User: A glutamate sits among leucines, an alanine and a threonine on one helix of my target, peptide methionine sulfoxide reductase MsrA. How does this 72-residue minibinder meet that surface?

Target sequence: MEQIYLAGGCLWGVQEFIKYVPGVISTEAGRANGNSAQTKIDGVKSNTTENGTSNNSDYDGYAECVQIEFDPSITSVTILMEHLFEIIDPYSVNKQGVDVGEKYRTGVYSTNALHLTEAERYITSRDDADRIALEILPLTSYAASDDIHQHHLSQFPEDHHLCNIPWDLLHKYK

Starting binder: SERWTRRITRLLRRYAQREVRRLRRHGNKAYLFFDEENGIFYILIVDKEGRVFLIIIYVDKNGQVVIKIVEL

The predicted pose of the binder on its target:
């Protein structure tokens, strides 16, 4: 089993979509690559706020994401990125649809160097590579979101009207 | 493989250069060094108060990207 972290805007929709993809074993909604809690260095701040508002010194730097445990015999980083690209606007900077802010930026994060190089290869193989705003970075921090955010659209399907992703698309692989 | 090593080194260099720019933008002095023999990136940081930090970036023997920060 391997772990990777995908950011595609609001974590509710990304988790609801990706958890049904073949080879995905488990998911956790969270936040990744924020300002490091260990840093006393100005320029990487840790704030306790979860709003993550963009472009100011109070922003905690986190991207909303989904931690994915996957079976590499069934799926791959390349396949998972193909699926992520089904539900994101890959050219959008610091927003997805009506969700505006740096916390809704797109990204792929991992501690595994092979995941990072595979993700980079996927992007560079595309005809539109130079327009893609999705970042590929080492995972530097991760915080799981509160229980209310875990599998939120499964627990509270009425909240799907707050989601940019159509219901049929969210459940395409169910 | 050597091709994978070159690709990850390029990716980590880009990450490290981005971090240097960000640190400088926030008023730090920051300097990037690369130990080519061992494949290790270092970012030396001097903050506004004169405190010195070192960020160490490399890939370990298990293929994991390691990022450490040490106050000197």
């Amino acid at each position: 089993m391997e772990q990777i972290y995908l950011a595609g805007g609001c974590l509710w929709g990304v988790q609801e979509f990706i958890k049904y993809v073949p080879g995905v074993i488990s998911t956790e909604a969270g936040r990744a690559n924020g300002n490091s809690a260990q840093t006393k260095i100005d320029g990487v701040k840790s704030n306790t706020t979860e709003n993550g508002t963009s472009n100011n010194s109070d922003y905690d730097g986190y991207a909303e994401c989904v931690q994915i445990e996957f079976d590499p015999s069934i799926t791959s980083v390349t396949i998972l990125m193909e699926h992520l690209f089904e539900i994101i606007d890959p050219y959008s900077v610091n927003k997805q649809g009506v969700d505006v802010g740096e916390k809704y930026r797109t990204g792929v994060y991992s501690t595994n160097a092979l995941h990072l190089t595979e993700a980079e290869r996927y992007i560079t193989s595309r005809d539109d590579a130079d327009r893609i705003a999705l970042e590929i970075l080492p995972l530097t921090s991760y915080a799981a979101s509160d229980d209310i955010h875990q599998h939120h659209l499964s627990q509270f399907p009425e909240d799907h009207h707050l989601c940019n992703i159509p219901w049929d698309l969210l459940h395409k692989y169910k | 493989s050597e091709r994978w090593t070159r690709r990850i080194t390029r990716l980590l260099r880009r990450y490290a250069q981005r971090e240097v720019r960000r640190l400088r933008r926030h008023g730090n002095k920051a300097y990037l060094f690369f130990d080519e023999e061992n494949g290790i990136f270092y970012i030396l940081i001097v903050d506004k108060e004169g405190r010195v930090f070192l960020i160490i970036i490399y890939v370990d023997k298990n293929g994991q990207v390691v990022i450490k920060i040490v106050e000197l």

Expert: Every structure and outcome here is a computed view of the interface, with nothing measured in a lab. The glutamate is target E120, which forms salt bridges with R7 and R14 on the binder's helix. Binder W4, I8 and L11 lie against the neighbouring target residues A113, L114, L116 and T117. The binder's sheet covers target I41 and P138, and its last strand makes backbone hydrogen bonds with target T111 and A113. Each variant is compared with the parent sequence, meaning the best design so far.

User: Summarise what L11S does to binding.

Expert: Predicted binding is greatly reduced. Binder L11 rests against target L116 and E120, whereas serine offers only a hydrogen bond to E120. Binder W4 also loses target T117, and binder H26 loses target D42. A small polar group seems a poor exchange for leucine's nonpolar bulk, and the parent sequence stays as it is.

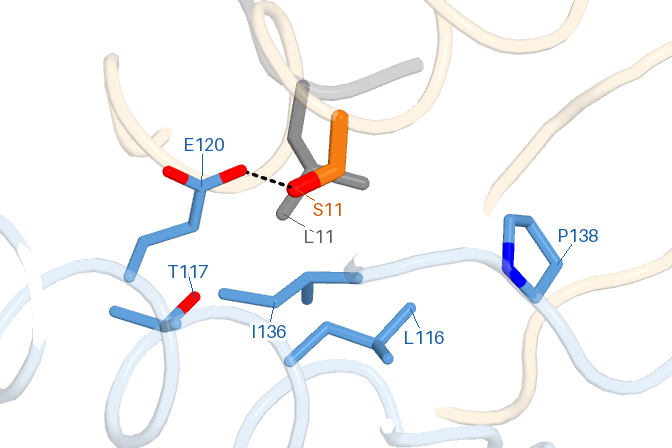
Binder substitution L11S is shown with the old side chain in gray, the new one in orange, and target L116, T117, E120, I136 and P138 in blue. Each close-up shows one of several predicted models, with close polar atoms joined by dashes; the text goes by what most predictions agree on, which may be fewer bonds.

User: Does the variant with R7L and G63N outperform the parent sequence?

Expert: Yes, it is predicted to, and both substitutions carry forward. Binder R7 pairs with target E120 but also puts a positive charge near target R121. Leucine gives up the salt bridge and fits against target T117, E120 and R121. On the last strand, binder N63 keeps the backbone bond to target A113 and adds contact with L114. Less repulsion, extra packing or both could explain the gain.

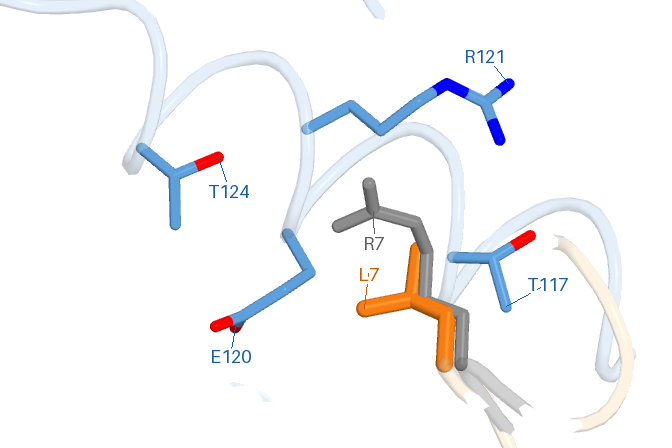
Binder R7L is shown beside target T117, E120, R121 and T124.

User: Would you expect L7Q to loosen the binder's hold?

Expert: No, the modelled hold is about the same, so L7 stays. Glutamine trades leucine's packing for a hydrogen bond to target R121. Binder L11 loses target T117 and E120, while binder Q64 gains target N112. Position 7 apparently accepts either of these uncharged side chains.

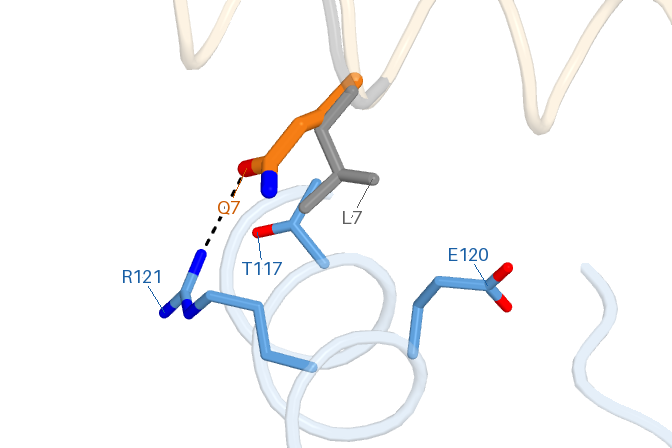
Binder L7Q is shown with target T117, E120 and R121.

User: Verdict on L23R?

Expert: Neutral in the predictions, and it is not kept. On the binder's helix, L23 only grazes target I41 and D42. Arginine forms a salt bridge with D42, but binder I45 loses contact with target I41. The changes may offset each other, or the bridge may be worth little in competition with water.

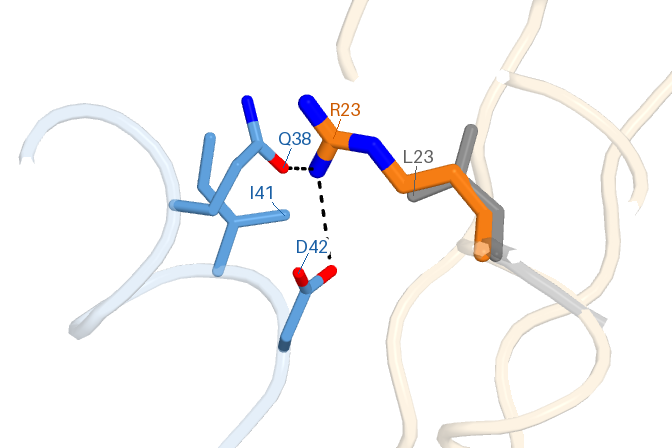
Binder L23R is shown near target Q38, I41 and D42.

User: If a variant with L11K and N28F were built, would it beat the parent sequence?

Expert: Probably not; it is predicted to fall far short. In the parent sequence, binder L11 nestles against target L116, T117 and E120, while binder N28, in a loop, skims target I41 and D42. The variant cannot be placed reliably on the target, so its contacts are unknown. Putting a charge in leucine's place is a plausible cause, given the serine result, though N28F may contribute. Neither is kept.

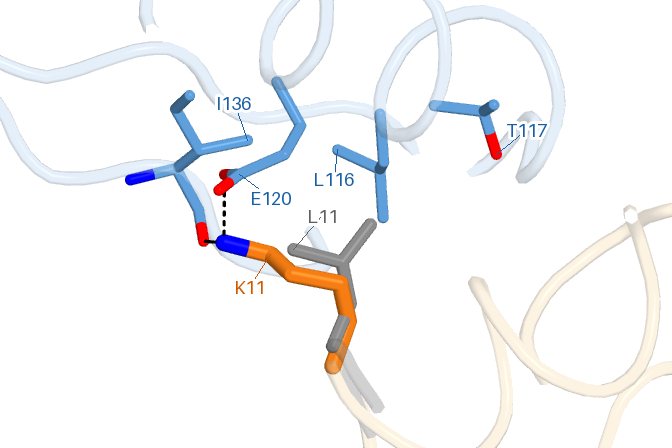
Binder L11K is shown with target L116, T117, E120 and I136.

User: What is the binding consequence of H26Y?

Expert: Predicted binding is essentially unaltered. H26, on the binder's helix, hardly reaches target D42. The larger tyrosine ring leans on target Q38, and binder L23 gains contact with target I41. These additions bring no clear benefit, so H26 remains.

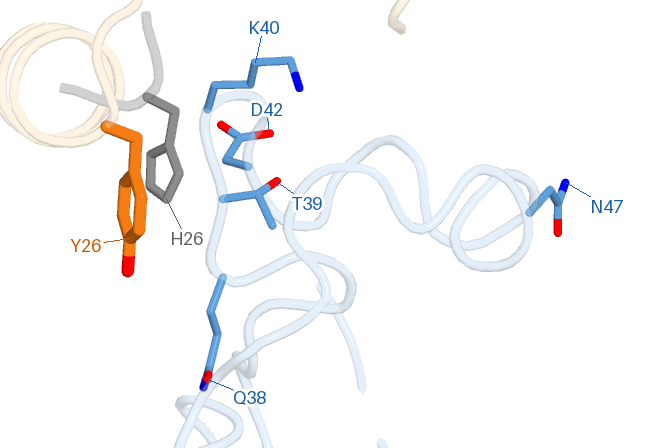
Binder H26Y is shown near target Q38, T39, K40, D42 and N47.

User: Do R22I and I69L together outperform the parent sequence?

Expert: Yes, predicted binding improves, and both carry forward. Binder position 22 gives up a salt bridge to target D42, and its isoleucine merely brushes S36 and Q38. On the last strand, binder position 69 shifts from target I41 to K40. Meanwhile binder E19 settles against target S36 and A37 and hydrogen bonds to the A37 backbone. The helix may sit better as a result, but neither substitution can be credited alone.

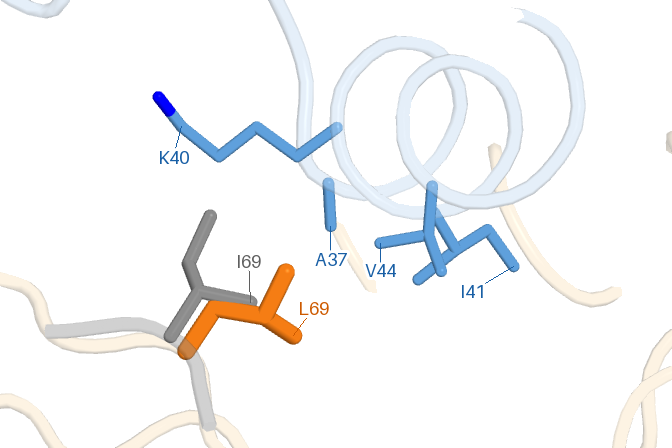
Binder I69L is shown with target A37, K40, I41 and V44.

User: Would R51Q with V59F loosen the hold?

Expert: Yes, the modelled hold loosens sharply, and both are dropped. In the binder's sheet, R51 hydrogen bonds to the backbone of target I41 and lies along K45 despite their like charges. Glutamine loses that bond and scarcely meets K45. Binder F59 touches target A113 as valine does, but binder L7, I8 and Y15 lose target R121, A113 and L137 respectively. New contacts, including a salt bridge from binder R10 to target E120, do not compensate. The missing backbone bond or crowding by the ring could be responsible.

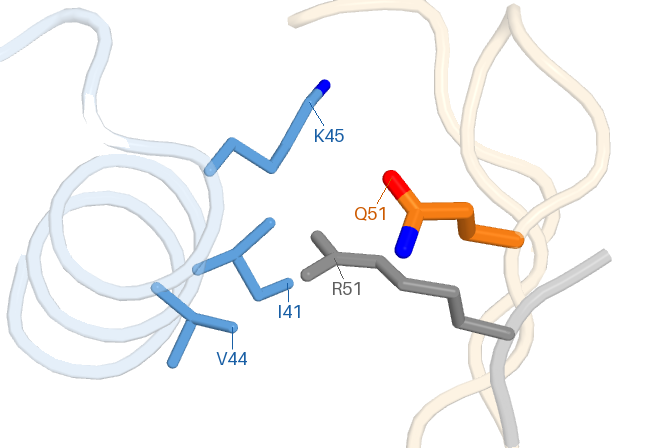
Binder R51Q is shown beside target I41, V44 and K45.

User: What is the verdict on L69W?

Expert: Neutral, as computed, so L69 stays. Tryptophan spreads from target K40 onto A37 and I41. However, binder E19 loses its packing with target A37, binder F53 loses target V44, and binder E49 loses a salt bridge to target K45. The larger side chain seems to gain contacts at its neighbours' expense.

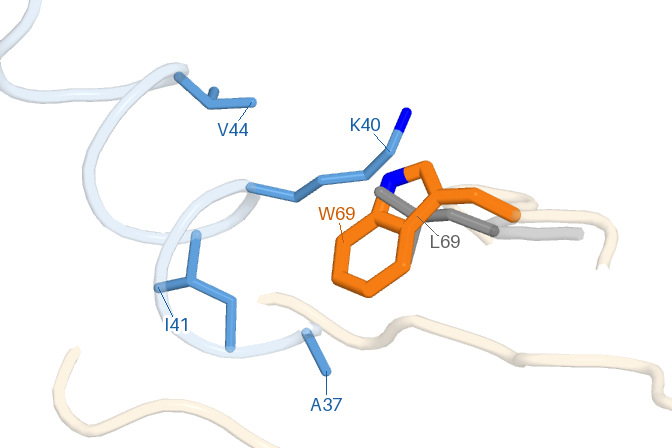
Binder L69W is shown with target A37, K40, I41 and V44.

User: Assuming a variant with R10T and F53Y were built, would it bind better?

Expert: Probably not; it is predicted to be even with the parent sequence, which stands. Neither arginine nor threonine at binder position 10 holds a steady target contact here. In the binder's sheet, Y53 keeps target I41 but loses V44, while binder D47 gains a salt bridge with target K45. The added hydroxyl appears tolerated.

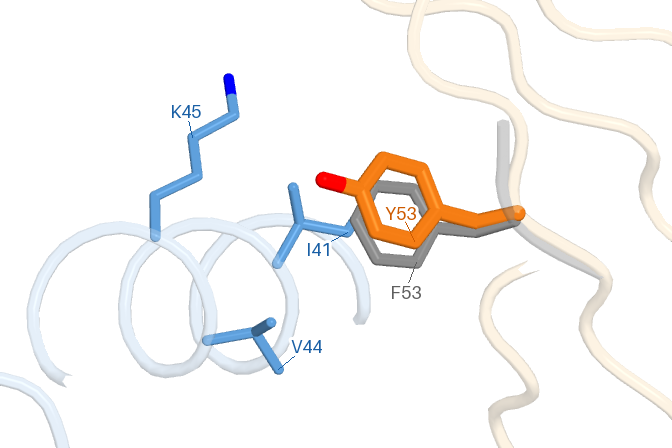
Binder F53Y is shown against target I41, V44 and K45.

User: Summarise the effect of W4F on binding.

Expert: Predicted binding is enhanced, and F4 joins the parent sequence. Near the start of the binder's helix, both rings cover target A113, L114 and T117, although phenylalanine lacks tryptophan's hydrogen bond to T117. Binder R10 also gains a salt bridge with target E120. The smaller ring may fit this largely nonpolar patch more comfortably and let the helix settle.

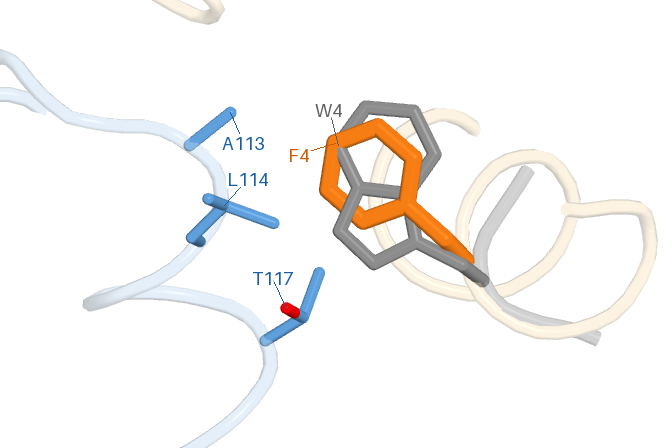
Binder W4F is shown against target A113, L114 and T117.

User: Does I55L outperform the parent sequence?

Expert: No, they are predicted to perform alike, and I55 remains. Either side chain reaches from the binder's sheet to target A37, and the variant adds a contact between binder I22 and target S36. With size and nonpolar character conserved, the branching seems to matter little.

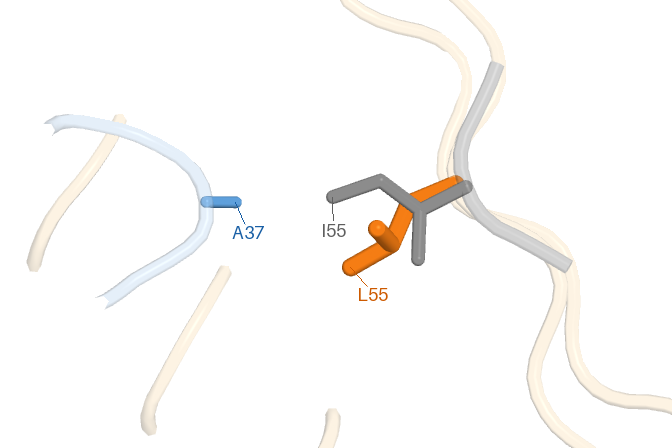
Binder I55L is shown next to target A37.

User: Would you expect F4R with E19D to loosen the hold?

Expert: Yes, the predicted hold is much weaker, so neither is kept. Binder R4 retains target L114 but loses A113 and T117, and brings its charge near target R121. Binder D19, shorter than glutamate, loses the backbone bond to target A37 and only skims that residue. Binder R10, L11 and L23 also lose target E120, I136 and A37 respectively. Both parts of the helix appear disturbed, so the cost cannot be assigned to one substitution.

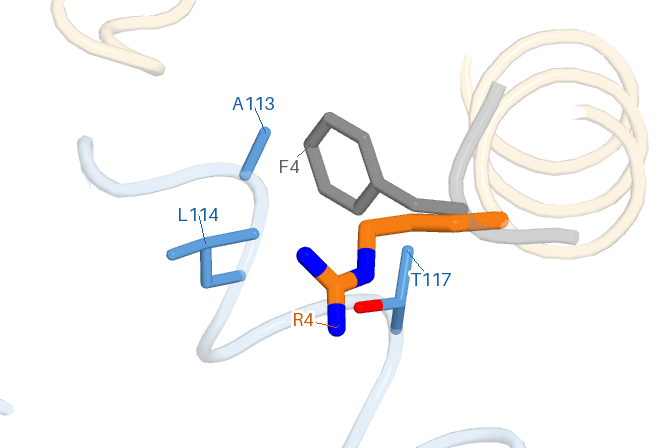
Binder F4R is shown with target A113, L114 and T117.

User: Verdict on L23K with R51K?

Expert: Strongly detrimental in the predictions, and both are discarded. In this parent sequence, binder L23 rests on target A37 and Q38, and binder R51 bonds to the target I41 backbone. No dependable bound arrangement emerges for the variant, so its contacts cannot explain the result. Lysine may fail to reproduce arginine's hydrogen bonding at position 51. Position 23 tolerates arginine in an earlier parent sequence, so charge alone is a doubtful explanation there, though the leucine is now more engaged.

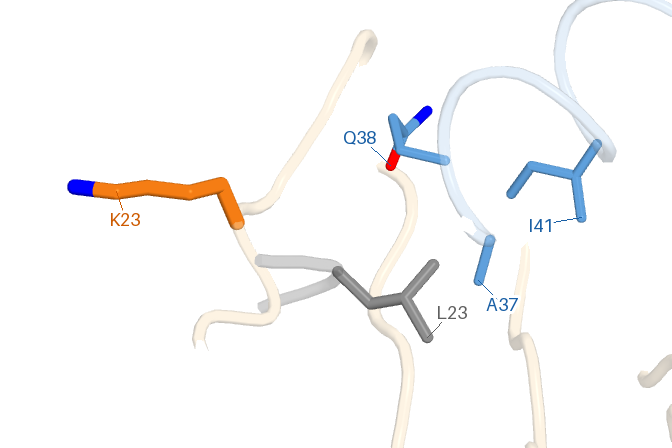
Binder L23K is shown near target A37, Q38 and I41, with the variant laid onto the parent sequence's pose.

User: If F4V were built, would it beat the parent sequence?

Expert: Probably not; it is expected to fall short, and F4 stays. Where phenylalanine covers target A113, L114 and T117, valine makes only glancing contact with L114, T117 and R121. Binder L11 also loses target I136. Being nonpolar is apparently insufficient here without the size to span the patch.

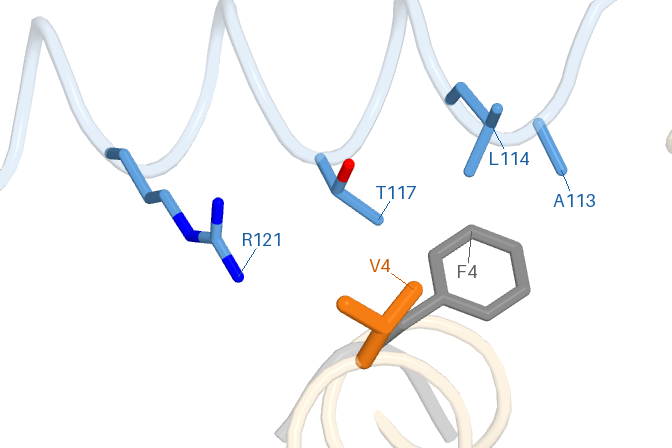
Binder F4V is shown with target A113, L114, T117 and R121.

User: What do R14E and Y15F together do to binding?

Expert: Predicted binding is reduced, and neither carries forward. Reversing the charge at binder position 14 removes its salt bridge to target E120. Binder F15 keeps tyrosine's contacts with target L137, P138 and T140, but binder L11, R18 and I67 lose target I136, L137 and P138 respectively. The charge reversal is the likelier cause, though no variant separates it from the lost hydroxyl.

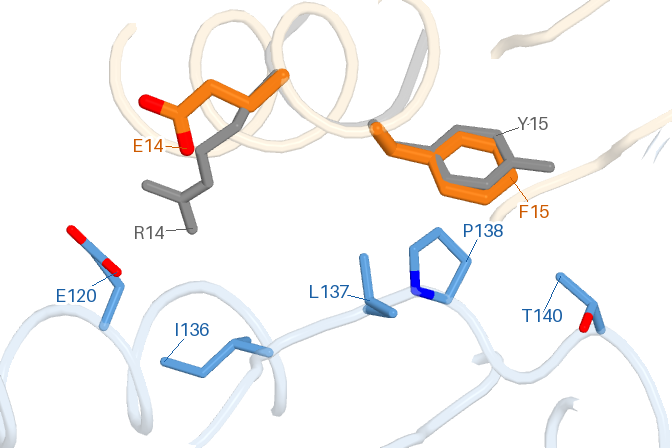
Binder R14E and Y15F are shown with target E120, I136, L137, P138 and T140.

User: Which design comes out best overall?

Expert: The one carrying W4F, R7L, R22I, G63N and I69L. It is predicted to bind far better than the start, with a confidently modelled interface.

Final binder: SERFTRLITRLLRRYAQREVRILRRHGNKAYLFFDEENGIFYILIVDKEGRVFLIIIYVDKNNQVVIKLVEL

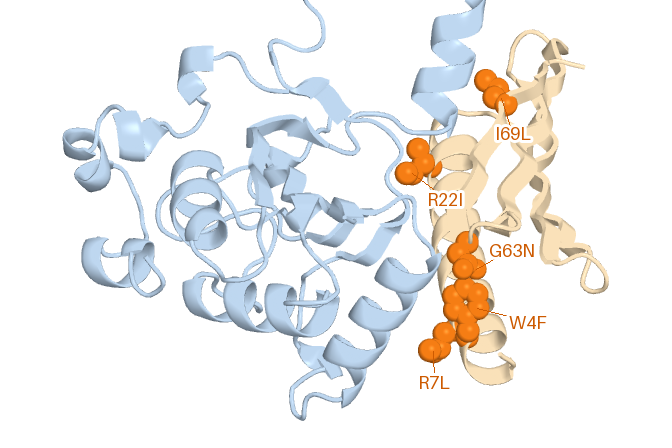
The whole final complex is shown with the target in pale blue, the binder in pale orange, and side chains that differ from the start as orange spheres.

User: So what does this target want from a binder?

Expert: The predictions favor a nonpolar helix face against target A113, L114, L116 and T117. Single substitutions give the clearest evidence: phenylalanine beats both tryptophan and valine at binder position 4, and leucine far outdoes serine at 11. Binder position 7, beside target R121, does equally well with leucine or glutamine, while binder R10 and R14 supply positive charge to target E120.

Elsewhere, the favored design has binder E19 and R51 bonding to the target backbone at A37 and I41, though the evidence for both comes from paired substitutions. Binder Y15 covers target L137 and P138, and binder N63 and V65 make backbone bonds to target A113 and T111. Binder positions 53, 55 and 69 accept the alternative aromatic or nonpolar side chains tried.

The predictions argue against shrinking binder position 4 or making 11 small and polar. Less directly, they disfavor positive charge at either position, an acid at 14, shortening E19 or replacing R51. An added contact is no guarantee of better predicted binding, especially when neighbouring contacts are lost.